# Redesigning a nanobody against an EFG/EF2 domain protein

The target is a translation elongation factor EFG/EF2 domain-containing protein from Actinomycetes.

Target sequence: MTEPRRFPPHPIRGVHVLRVPRGNCAPYINVTLDFEPAPEGFVFEAVDGVLDDWEWPEDVPSFLNHLVAGIEEELRHEDYGVVVATRAVLRHARAHQVDSGEYSFMLGGKYAVQEALGRAFGLTRRERGLH

Starting nanobody, numbered sequentially along the chain: QVQLVESGGGVVQPGRSLRLSCAASGSIGKIPLSGWYRQAPGKQRELVASISGSGGSTNYADSVKGRFTISRDNSKNTMYLQMNSLKPEDTAVYYCYAIVLPPSGGQRFWLEIYWGQGTQVTVSS

A model of the two together, with the target as the first chain:
């Protein structure tokens, strides 16, 4: 009997996604996330003060909502075959006025999940053909 | 729906104090970030002060540091801006804002920003 793997199987902390543009139109991404076991489903939290150096507070809802969407969409990707029982905690986020946006935050979420899956199970989305 | 109600503005002499209030009401789970902007005639809007959800983290514009203090009372969903040693340069319309997370209930995480309508602060002889 194949039992579905719960994600995360144990706390996975300090998942830092840093991408700095080098003049090739790549987005700026700088987020740090923890992934912790939850009883069921997906829960997102941000630590108090994580937004305290954010120069443009009016962008916060759009950017964080896309970060969360990116995390949840990636976790639920069929190729991983995990049961989502996840509490994601945002520990740190920085934005760049020009190089950050909704898309960069969505990618940050997806990349953070890919890193966390690698730490948890040694697998990435790109390894699905080895199952 | 969330509504922000500002109060405490007025006309005062230089060197005096005012205390602004911003009360949030409606469908509110948490307010992870809130604060004040101000806009003087003919000038760009500027951030004055911000405060985190717990009140443990604050930021101030350099022009108001040491004179203004932001605080919040989470039992009332209200934040305050204590403005001491007021100067003519502080004359502006002050706008509160709040970034709001709706109450939990199996709903997807989302944030929205809300703005007050503004309260006038005038510092003149």
């Amino acid at each position: 009997m194949t039992e579905p793997r719960r994600f995360p199987p144990h706390p996975i902390r300090g998942v830092h996604v840093l991408r700095v543009p080098r003049g090739n139109c790549a987005p700026y991404i700088n987020v740090t996330l923890d992934f912790e076991p939850a009883p069921e489903g997906f829960v997102f939290e941000a630590v108090d003060g994580v937004l305290d150096d954010w120069e443009w507070p009016e962008d916060v809802p759009s950017f964080l909502n896309h970060l969360v969407a990116g995390i949840e969409e990636e976790l639920r990707h069929e190729d991983y075959g995990v049961v989502v029982a996840t509490r994601a905690v945002l520990r740190h986020a920085r934005a760049h006025q020009v190089d950050s946006g909704e898309y960069s935050f969505m990618l940050g979420g997806k990349y953070a999940v890919q890193e966390a899956l690698g730490r948890a199970f040694g697998l990435t989305r790109r390894e699905r053909g080895l199952h | 729906q969330v509504q922000l109600v500002e109060s405490g503005g007025g006309v005062v002499q230089p060197g005096r104090s005012l205390r602004l209030s911003c009360a949030a009401s409606g469908s509110i789970g948490k307010i992870p970030l809130s604060g004040w902007y101000r806009q003087a005639p003919g000038k760009q809007r500027e951030l004055v002060a911000s405060i985190s959800g717990s009140g443990g983290s604050t930021n101030y514009a350099d022009s108001v540091k040491g004179r203004f203090t932001i605080s919040r009372d989470n039992s009332k969903n209200t934040m305050y801006l204590q403005m001491n040693s007021l100067k003519p340069e502080d004359t502006a319309v002050y706008y509160c804002y709040a970034i709001v997370l709706p109450p939990s209930g199996g709903q997807r995480f989302w944030l929205e920003i809300y703005w007050g309508q503004g309260t006038q602060v005038t510092v003149s002889s």

All structures and outcomes here are computed predictions, with no lab measurement behind them.

## Serine 57 to asparagine, phenylalanine 109 to isoleucine

Problem: Binder Ser57 hydrogen-bonds to target Asp52, and binder Phe109 rests against target Phe44 and Val68. What do these substitutions do to affinity?

Solution: They sharply lower predicted affinity, so the starting nanobody remains the parent sequence. No reliable bound arrangement emerges, and this variant cannot separate the two effects.

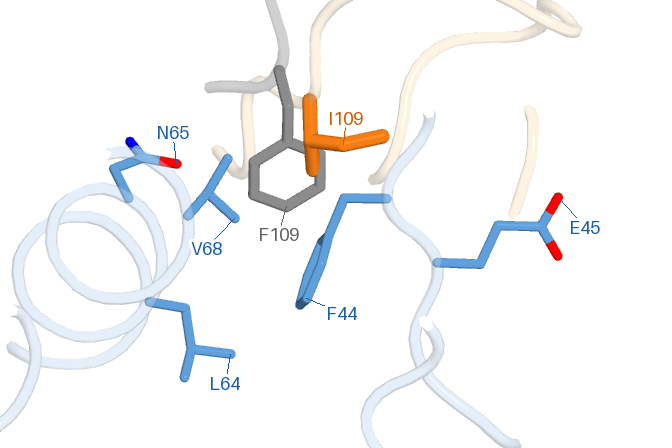
Phenylalanine 109 to isoleucine, with the old side chain gray, the new one orange, and target residues including Phe44 and Val68 blue. In every panel, a dashed line is a polar contact in that particular model; only those that persist from model to model count as bonds in the text.

## Proline 32 to serine, proline 103 to glycine

Problem: Neither binder proline touches the target consistently. How does replacing both change affinity?

Solution: It probably lowers it, according to the prediction. The replacements make no lasting contact either. Proline restricts the backbone, so looser loops are one possible cause.

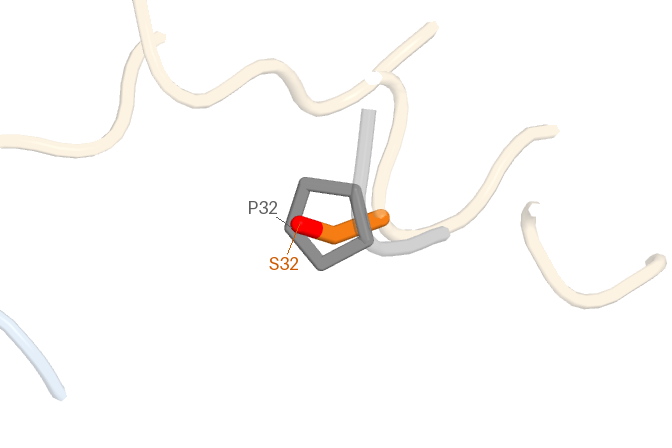
Proline 32 to serine, with no target residue close enough to draw.

## Valine 100 to methionine, serine 104 to threonine

Problem: Both residues lie in the binder's third binding loop, CDR3, without stable target contacts. What is the expected outcome relative to the parent sequence?

Solution: Binding is predicted to be impaired. Neither new residue engages the target steadily, so contacts do not explain the loss.

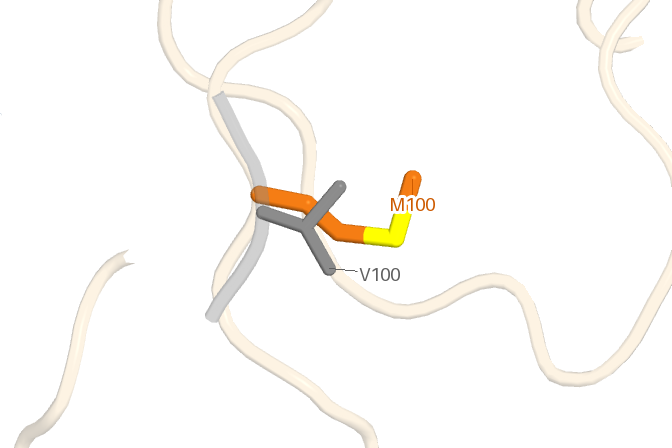
Valine 100 to methionine, with no target residue nearby.

## Serine 52 to aspartate, leucine 111 to tyrosine

Problem: Binder Ser52 hydrogen-bonds to target Asp48. Binder Leu111 lies against target Pro61 and Leu64, its backbone bonding to Asn65. What would you expect from this pair?

Solution: Expect weaker binding. Binder Tyr111 adds contacts with target Phe44 and Ala46, but binder residues 52, 53 and 54 each lose a hydrogen bond to target Asp48. Repulsion between the aspartates is plausible, though the bulky tyrosine may contribute.

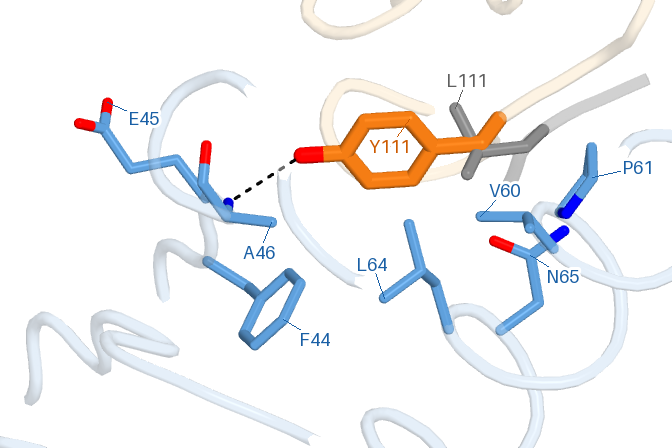
Leucine 111 to tyrosine, near target Phe44, Ala46, Pro61 and Leu64.

## Leucine 33 to threonine

Problem: Binder Leu33, in CDR1, touches target Leu51. What does a smaller, polar residue do to affinity?

Solution: Predicted affinity holds steady, and the substitution is not kept. Threonine touches target Leu51 and Asp52, suggesting that this position does not need a large nonpolar group.

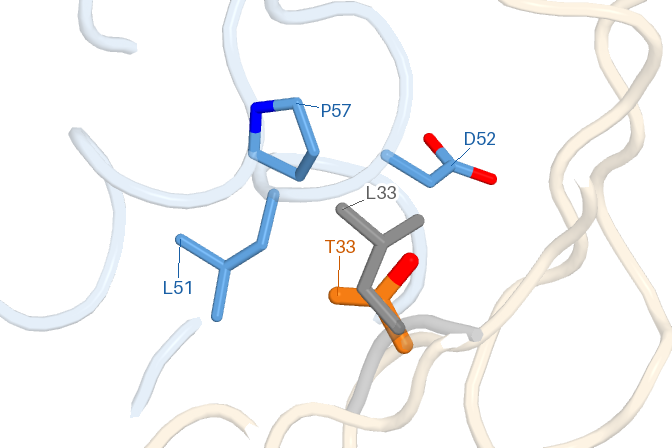
Leucine 33 to threonine, beside target Leu51, Asp52 and Pro57.

## Serine 54 to threonine, isoleucine 99 to lysine

Problem: Binder Ser54 hydrogen-bonds to target Asp48, while binder Ile99 covers target Pro57, Val60 and Pro61. How does affinity change?

Solution: It is predicted to fall steeply, with no dependable placement of the binder. Burying lysine's charge against a nonpolar patch is a likely cause, although it is not tested alone.

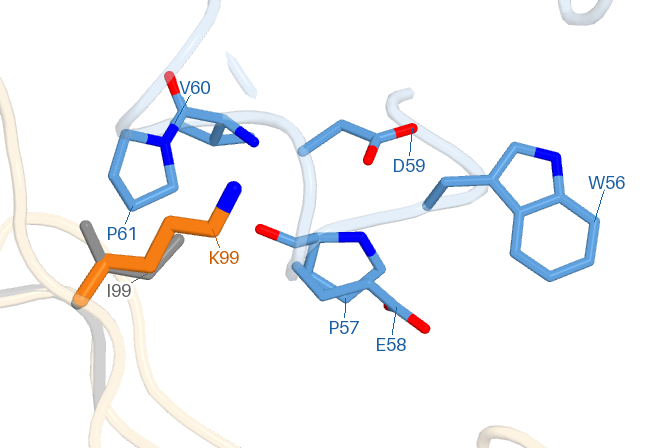
Isoleucine 99 to lysine, overlaid on the parent's pose near target Pro57, Val60 and Pro61.

## Glycine 53 to tyrosine, tyrosine 97 to lysine, arginine 108 to glutamate, glutamate 112 to threonine

Problem: Binder Gly53 bonds through its backbone to target Asp48, and binder Tyr97 meets target Pro57. Binder Arg108 and Glu112 graze target Ala69 and Pro61, respectively. How should this variant compare with the parent sequence?

Solution: Predicted binding is severely impaired, and the complex is too uncertain to assign contacts. Losing the ring against target Pro57 may matter, but any of the four could contribute.

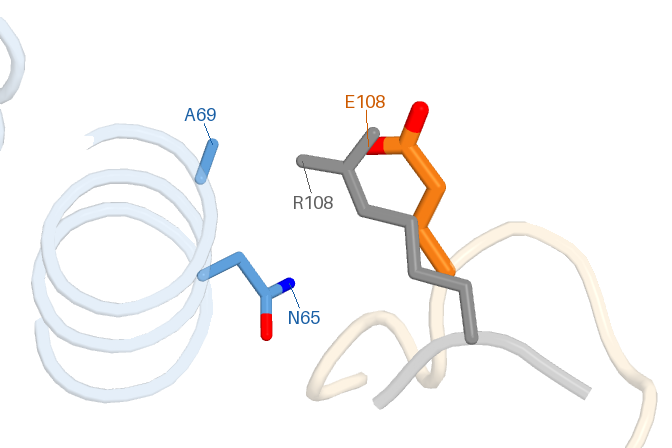
Arginine 108 to glutamate, overlaid on the parent's pose near target Asn65 and Ala69.

## Phenylalanine 109 to isoleucine

Problem: Binder Phe109 contacts target Phe44 and Val68. What would you expect from this substitution alone?

Solution: Expect much weaker binding, with no convincing bound pose. This substitution suffices to explain the earlier loss when it was paired with serine 57 to asparagine. Hydrophobicity alone seems insufficient here, perhaps because a branched chain cannot mimic a flat ring.

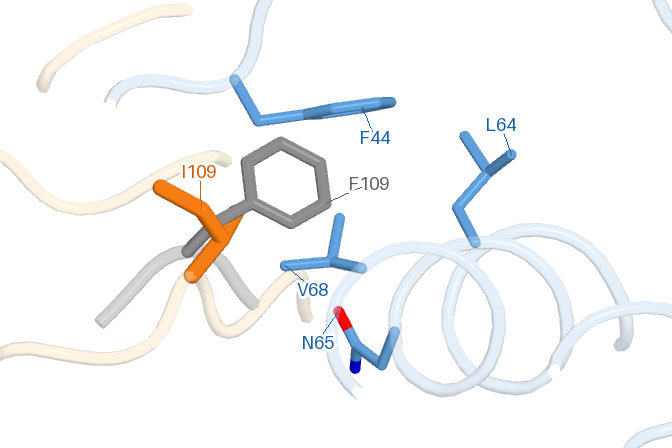
Phenylalanine 109 to isoleucine, near target Phe44, Leu64, Asn65 and Val68.

## Glycine 53 to arginine, phenylalanine 109 to tyrosine

Problem: Binder Gly53 bonds to target Asp48, and binder Phe109 leans on target Phe44 and Val68. What do these substitutions do to affinity?

Solution: They greatly lower predicted affinity. Those contacts all survive, leaving the loss unexplained. The binder may need glycine's backbone freedom or tolerate tyrosine's hydroxyl poorly.

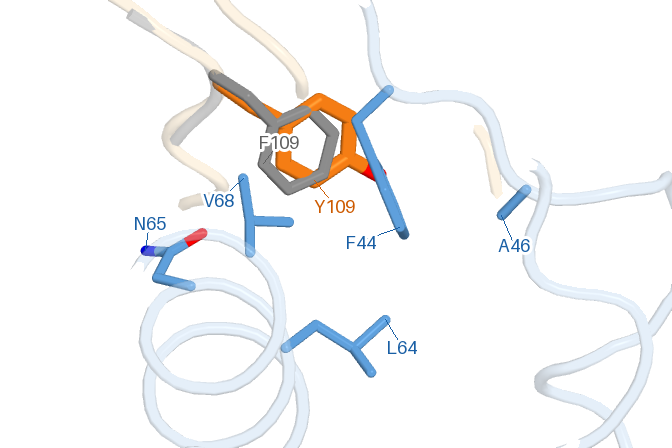
Phenylalanine 109 to tyrosine, beside target Phe44 and Val68.

## Proline 32 to leucine, glycine 56 to arginine

Problem: Binder Pro32 has no steady partner, and binder Gly56 only brushes target Asp48. How does this pair change affinity?

Solution: It raises predicted affinity, and this variant becomes the parent sequence. Binder Leu32 reaches target Ala46 and Val50, while binder Arg56 forms a salt bridge with target Asp52. The nanobody shifts: its Lys30 pairs with target Asp48, its Ser52 and Gly53 release that aspartate, and its Arg45 loses a salt bridge to target Glu58. Added nonpolar contact and complementary charge may both help.

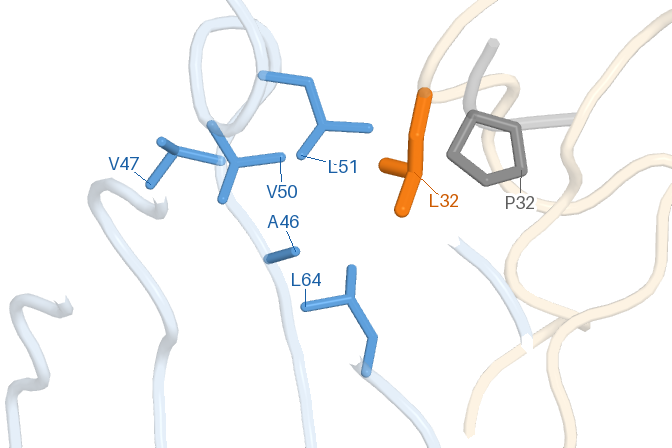
Proline 32 to leucine, near target Ala46, Val50 and Leu51.

## Isoleucine 113 to methionine

Problem: Binder Ile113, in CDR3, touches target Pro61. What is the expected outcome relative to the new parent sequence?

Solution: Predicted binding improves, and the substitution is carried forward. Methionine lies along target Pro57 and Glu58, where its flexible chain may fit better. Binder Arg45 regains its salt bridge and binder Trp110 gains a backbone bond to target Asn65, although binder Phe109 leaves target Phe44.

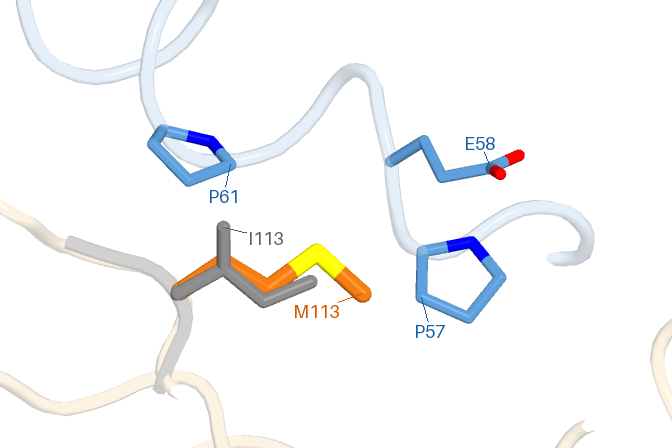
Isoleucine 113 to methionine, beside target Pro57, Glu58 and Pro61.

## Serine 54 to tyrosine, asparagine 59 to histidine, tyrosine 97 to threonine, phenylalanine 109 to tyrosine

Problem: Binder Ser54 bonds to target Asp48 and Asp52, and binder Tyr97 rests on target Pro57. Binder Asn59 and Phe109 skim target Glu55 and Asn65, respectively. What would you expect here?

Solution: Expect far weaker binding. Binder Tyr54 bonds to target Asp48 and binder Tyr109 finds target Val43, but binder Thr97 loses touch with the target. The binder's Leu32, Leu33 and Arg45 also lose contacts. Uncovering target Pro57 may contribute, though no substitution is isolated.

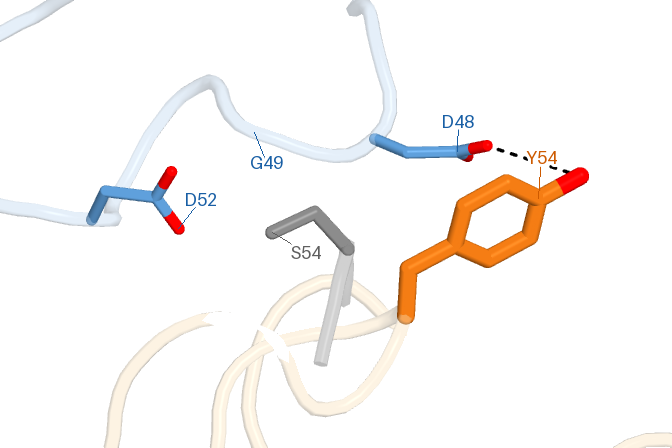
Serine 54 to tyrosine, near target Asp48, Gly49 and Asp52.

## Isoleucine 28 to valine

Problem: Binder Ile28, in CDR1, makes no persistent target contact. What does shortening it do to affinity?

Solution: Nothing meaningful is predicted, and the parent sequence stays. Valine likewise stays clear of the target, which probably explains the indifference.

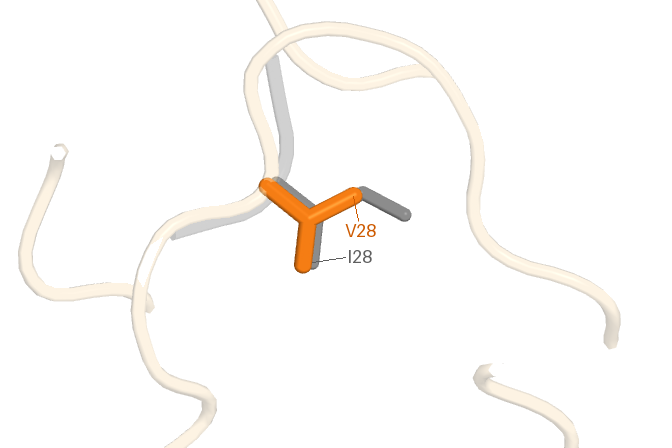
Isoleucine 28 to valine, with no target residue within drawing range.

## Leucine 111 to threonine

Problem: Binder Leu111 contacts target Pro61, Leu64 and Asn65, with a backbone bond to the last. How does threonine change affinity?

Solution: Predicted affinity is about unchanged, so leucine stays. Threonine adds hydrogen bonds to target Asn65 and the Pro61 backbone, while binder Lys30, Leu32 and Ile99 lose contacts. The gains and losses may cancel.

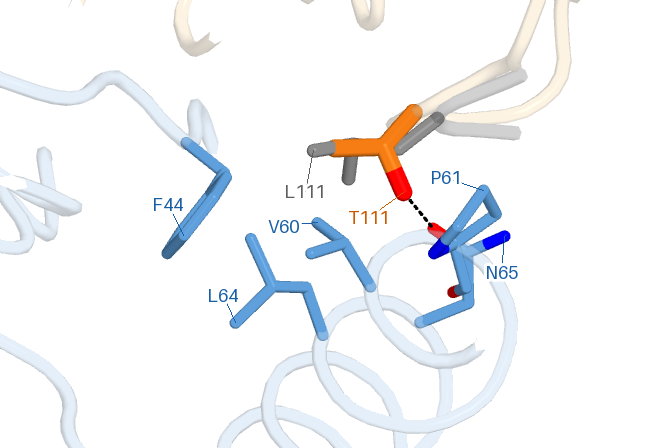
Leucine 111 to threonine, beside target Pro61, Leu64 and Asn65.

## Leucine 33 to glutamine, serine 52 to asparagine, arginine 108 to proline, leucine 111 to valine

Problem: Binder Leu33 touches target Leu51 and Pro57, and binder Ser52 now bonds to target Asp52. Binder Arg108 lacks a steady partner, while binder Leu111 meets target Pro61, Leu64 and Asn65. How should this variant compare with the parent sequence?

Solution: Binding is predicted to improve, and all four substitutions are kept. Binder Asn52 and Ser54 form new hydrogen bonds to target Asp48, as does binder Ser57 to target Asp52, though binder Lys30 loses its salt bridge. The binder's Val111 retains most of leucine's contacts, its Gln33 touches only lightly, and its Pro108 has no stable partner. Better hydrogen bonding or a stiffer CDR3 could be responsible.

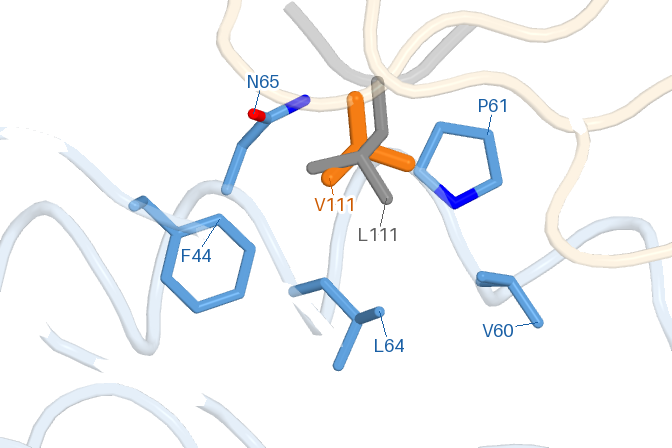
Leucine 111 to valine, near target Pro61, Leu64 and Asn65.

## Asparagine 52 to arginine, serine 57 to histidine, isoleucine 99 to methionine, valine 111 to tryptophan

Problem: Binder Asn52 and Ser57 bond to target Asp48 and Asp52, respectively. Binder Ile99 covers target Pro57 and Val60, and binder Val111 contacts target Pro61, Leu64 and Asn65. What would you expect from replacing all four?

Solution: Expect much weaker binding. No trustworthy pose remains to show why, but longer or bulkier side chains may crowd the interface.

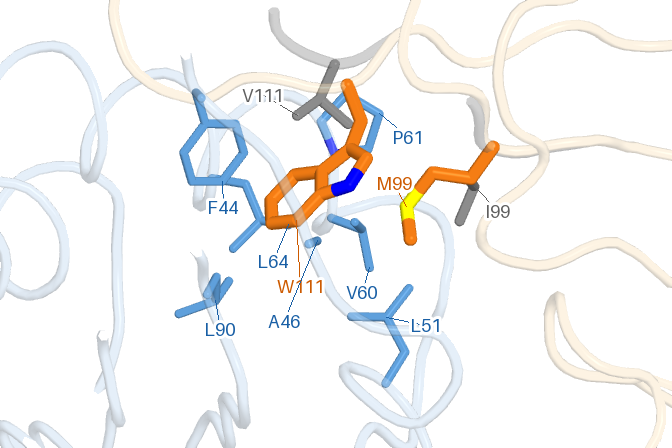
Valine 111 to tryptophan and isoleucine 99 to methionine, overlaid on the parent's pose near target Phe44, Val60, Pro61 and Leu64.

## The resulting design and what the predictions favor

The best design carries Leu32, Gln33, Asn52, Arg56, Pro108, Val111 and Met113. Its interface is confidently modelled, and its predicted binding far exceeds that of the starting nanobody.

Final sequence: QVQLVESGGGVVQPGRSLRLSCAASGSIGKILQSGWYRQAPGKQRELVASINGSGRSTNYADSVKGRFTISRDNSKNTMYLQMNSLKPEDTAVYYCYAIVLPPSGGQPFWVEMYWGQGTQVTVSS

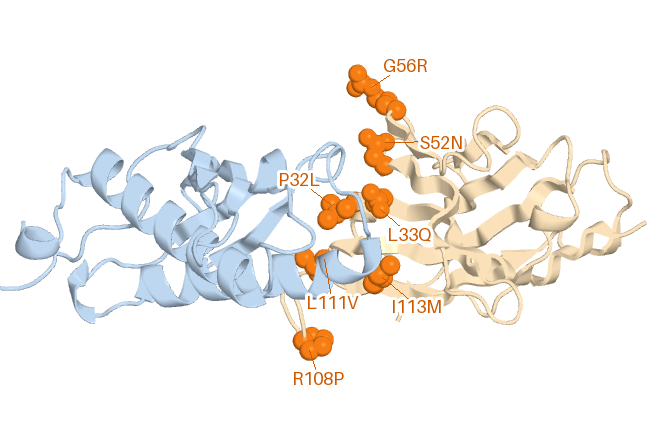
The final complex, with the target pale blue, the binder pale orange and the substituted side chains as orange spheres.

The predictions favor nonpolar cover over the target surface from Pro57 to Leu64, supplied by the binder's aromatic Tyr97, branched Ile99, compact Val111 and flexible Met113. Binder Leu101 and Trp110 cover the target strand around Phe44, and binder Leu32 reaches target Ala46 and Val50. The backbones of binder residues 110 and 111 hydrogen-bond to target Asn65. Facing target Asp48 and Asp52, small hydrogen-bond donors are favored at binder positions 52, 54 and 57.

The predictions also favor keeping binder Phe109, where isoleucine alone is very costly. Less certainly, because the evidence comes from combined substitutions, they argue against a negative charge at binder position 52, large residues at 53 or 111, removing the ring at 97, and a charge at 99.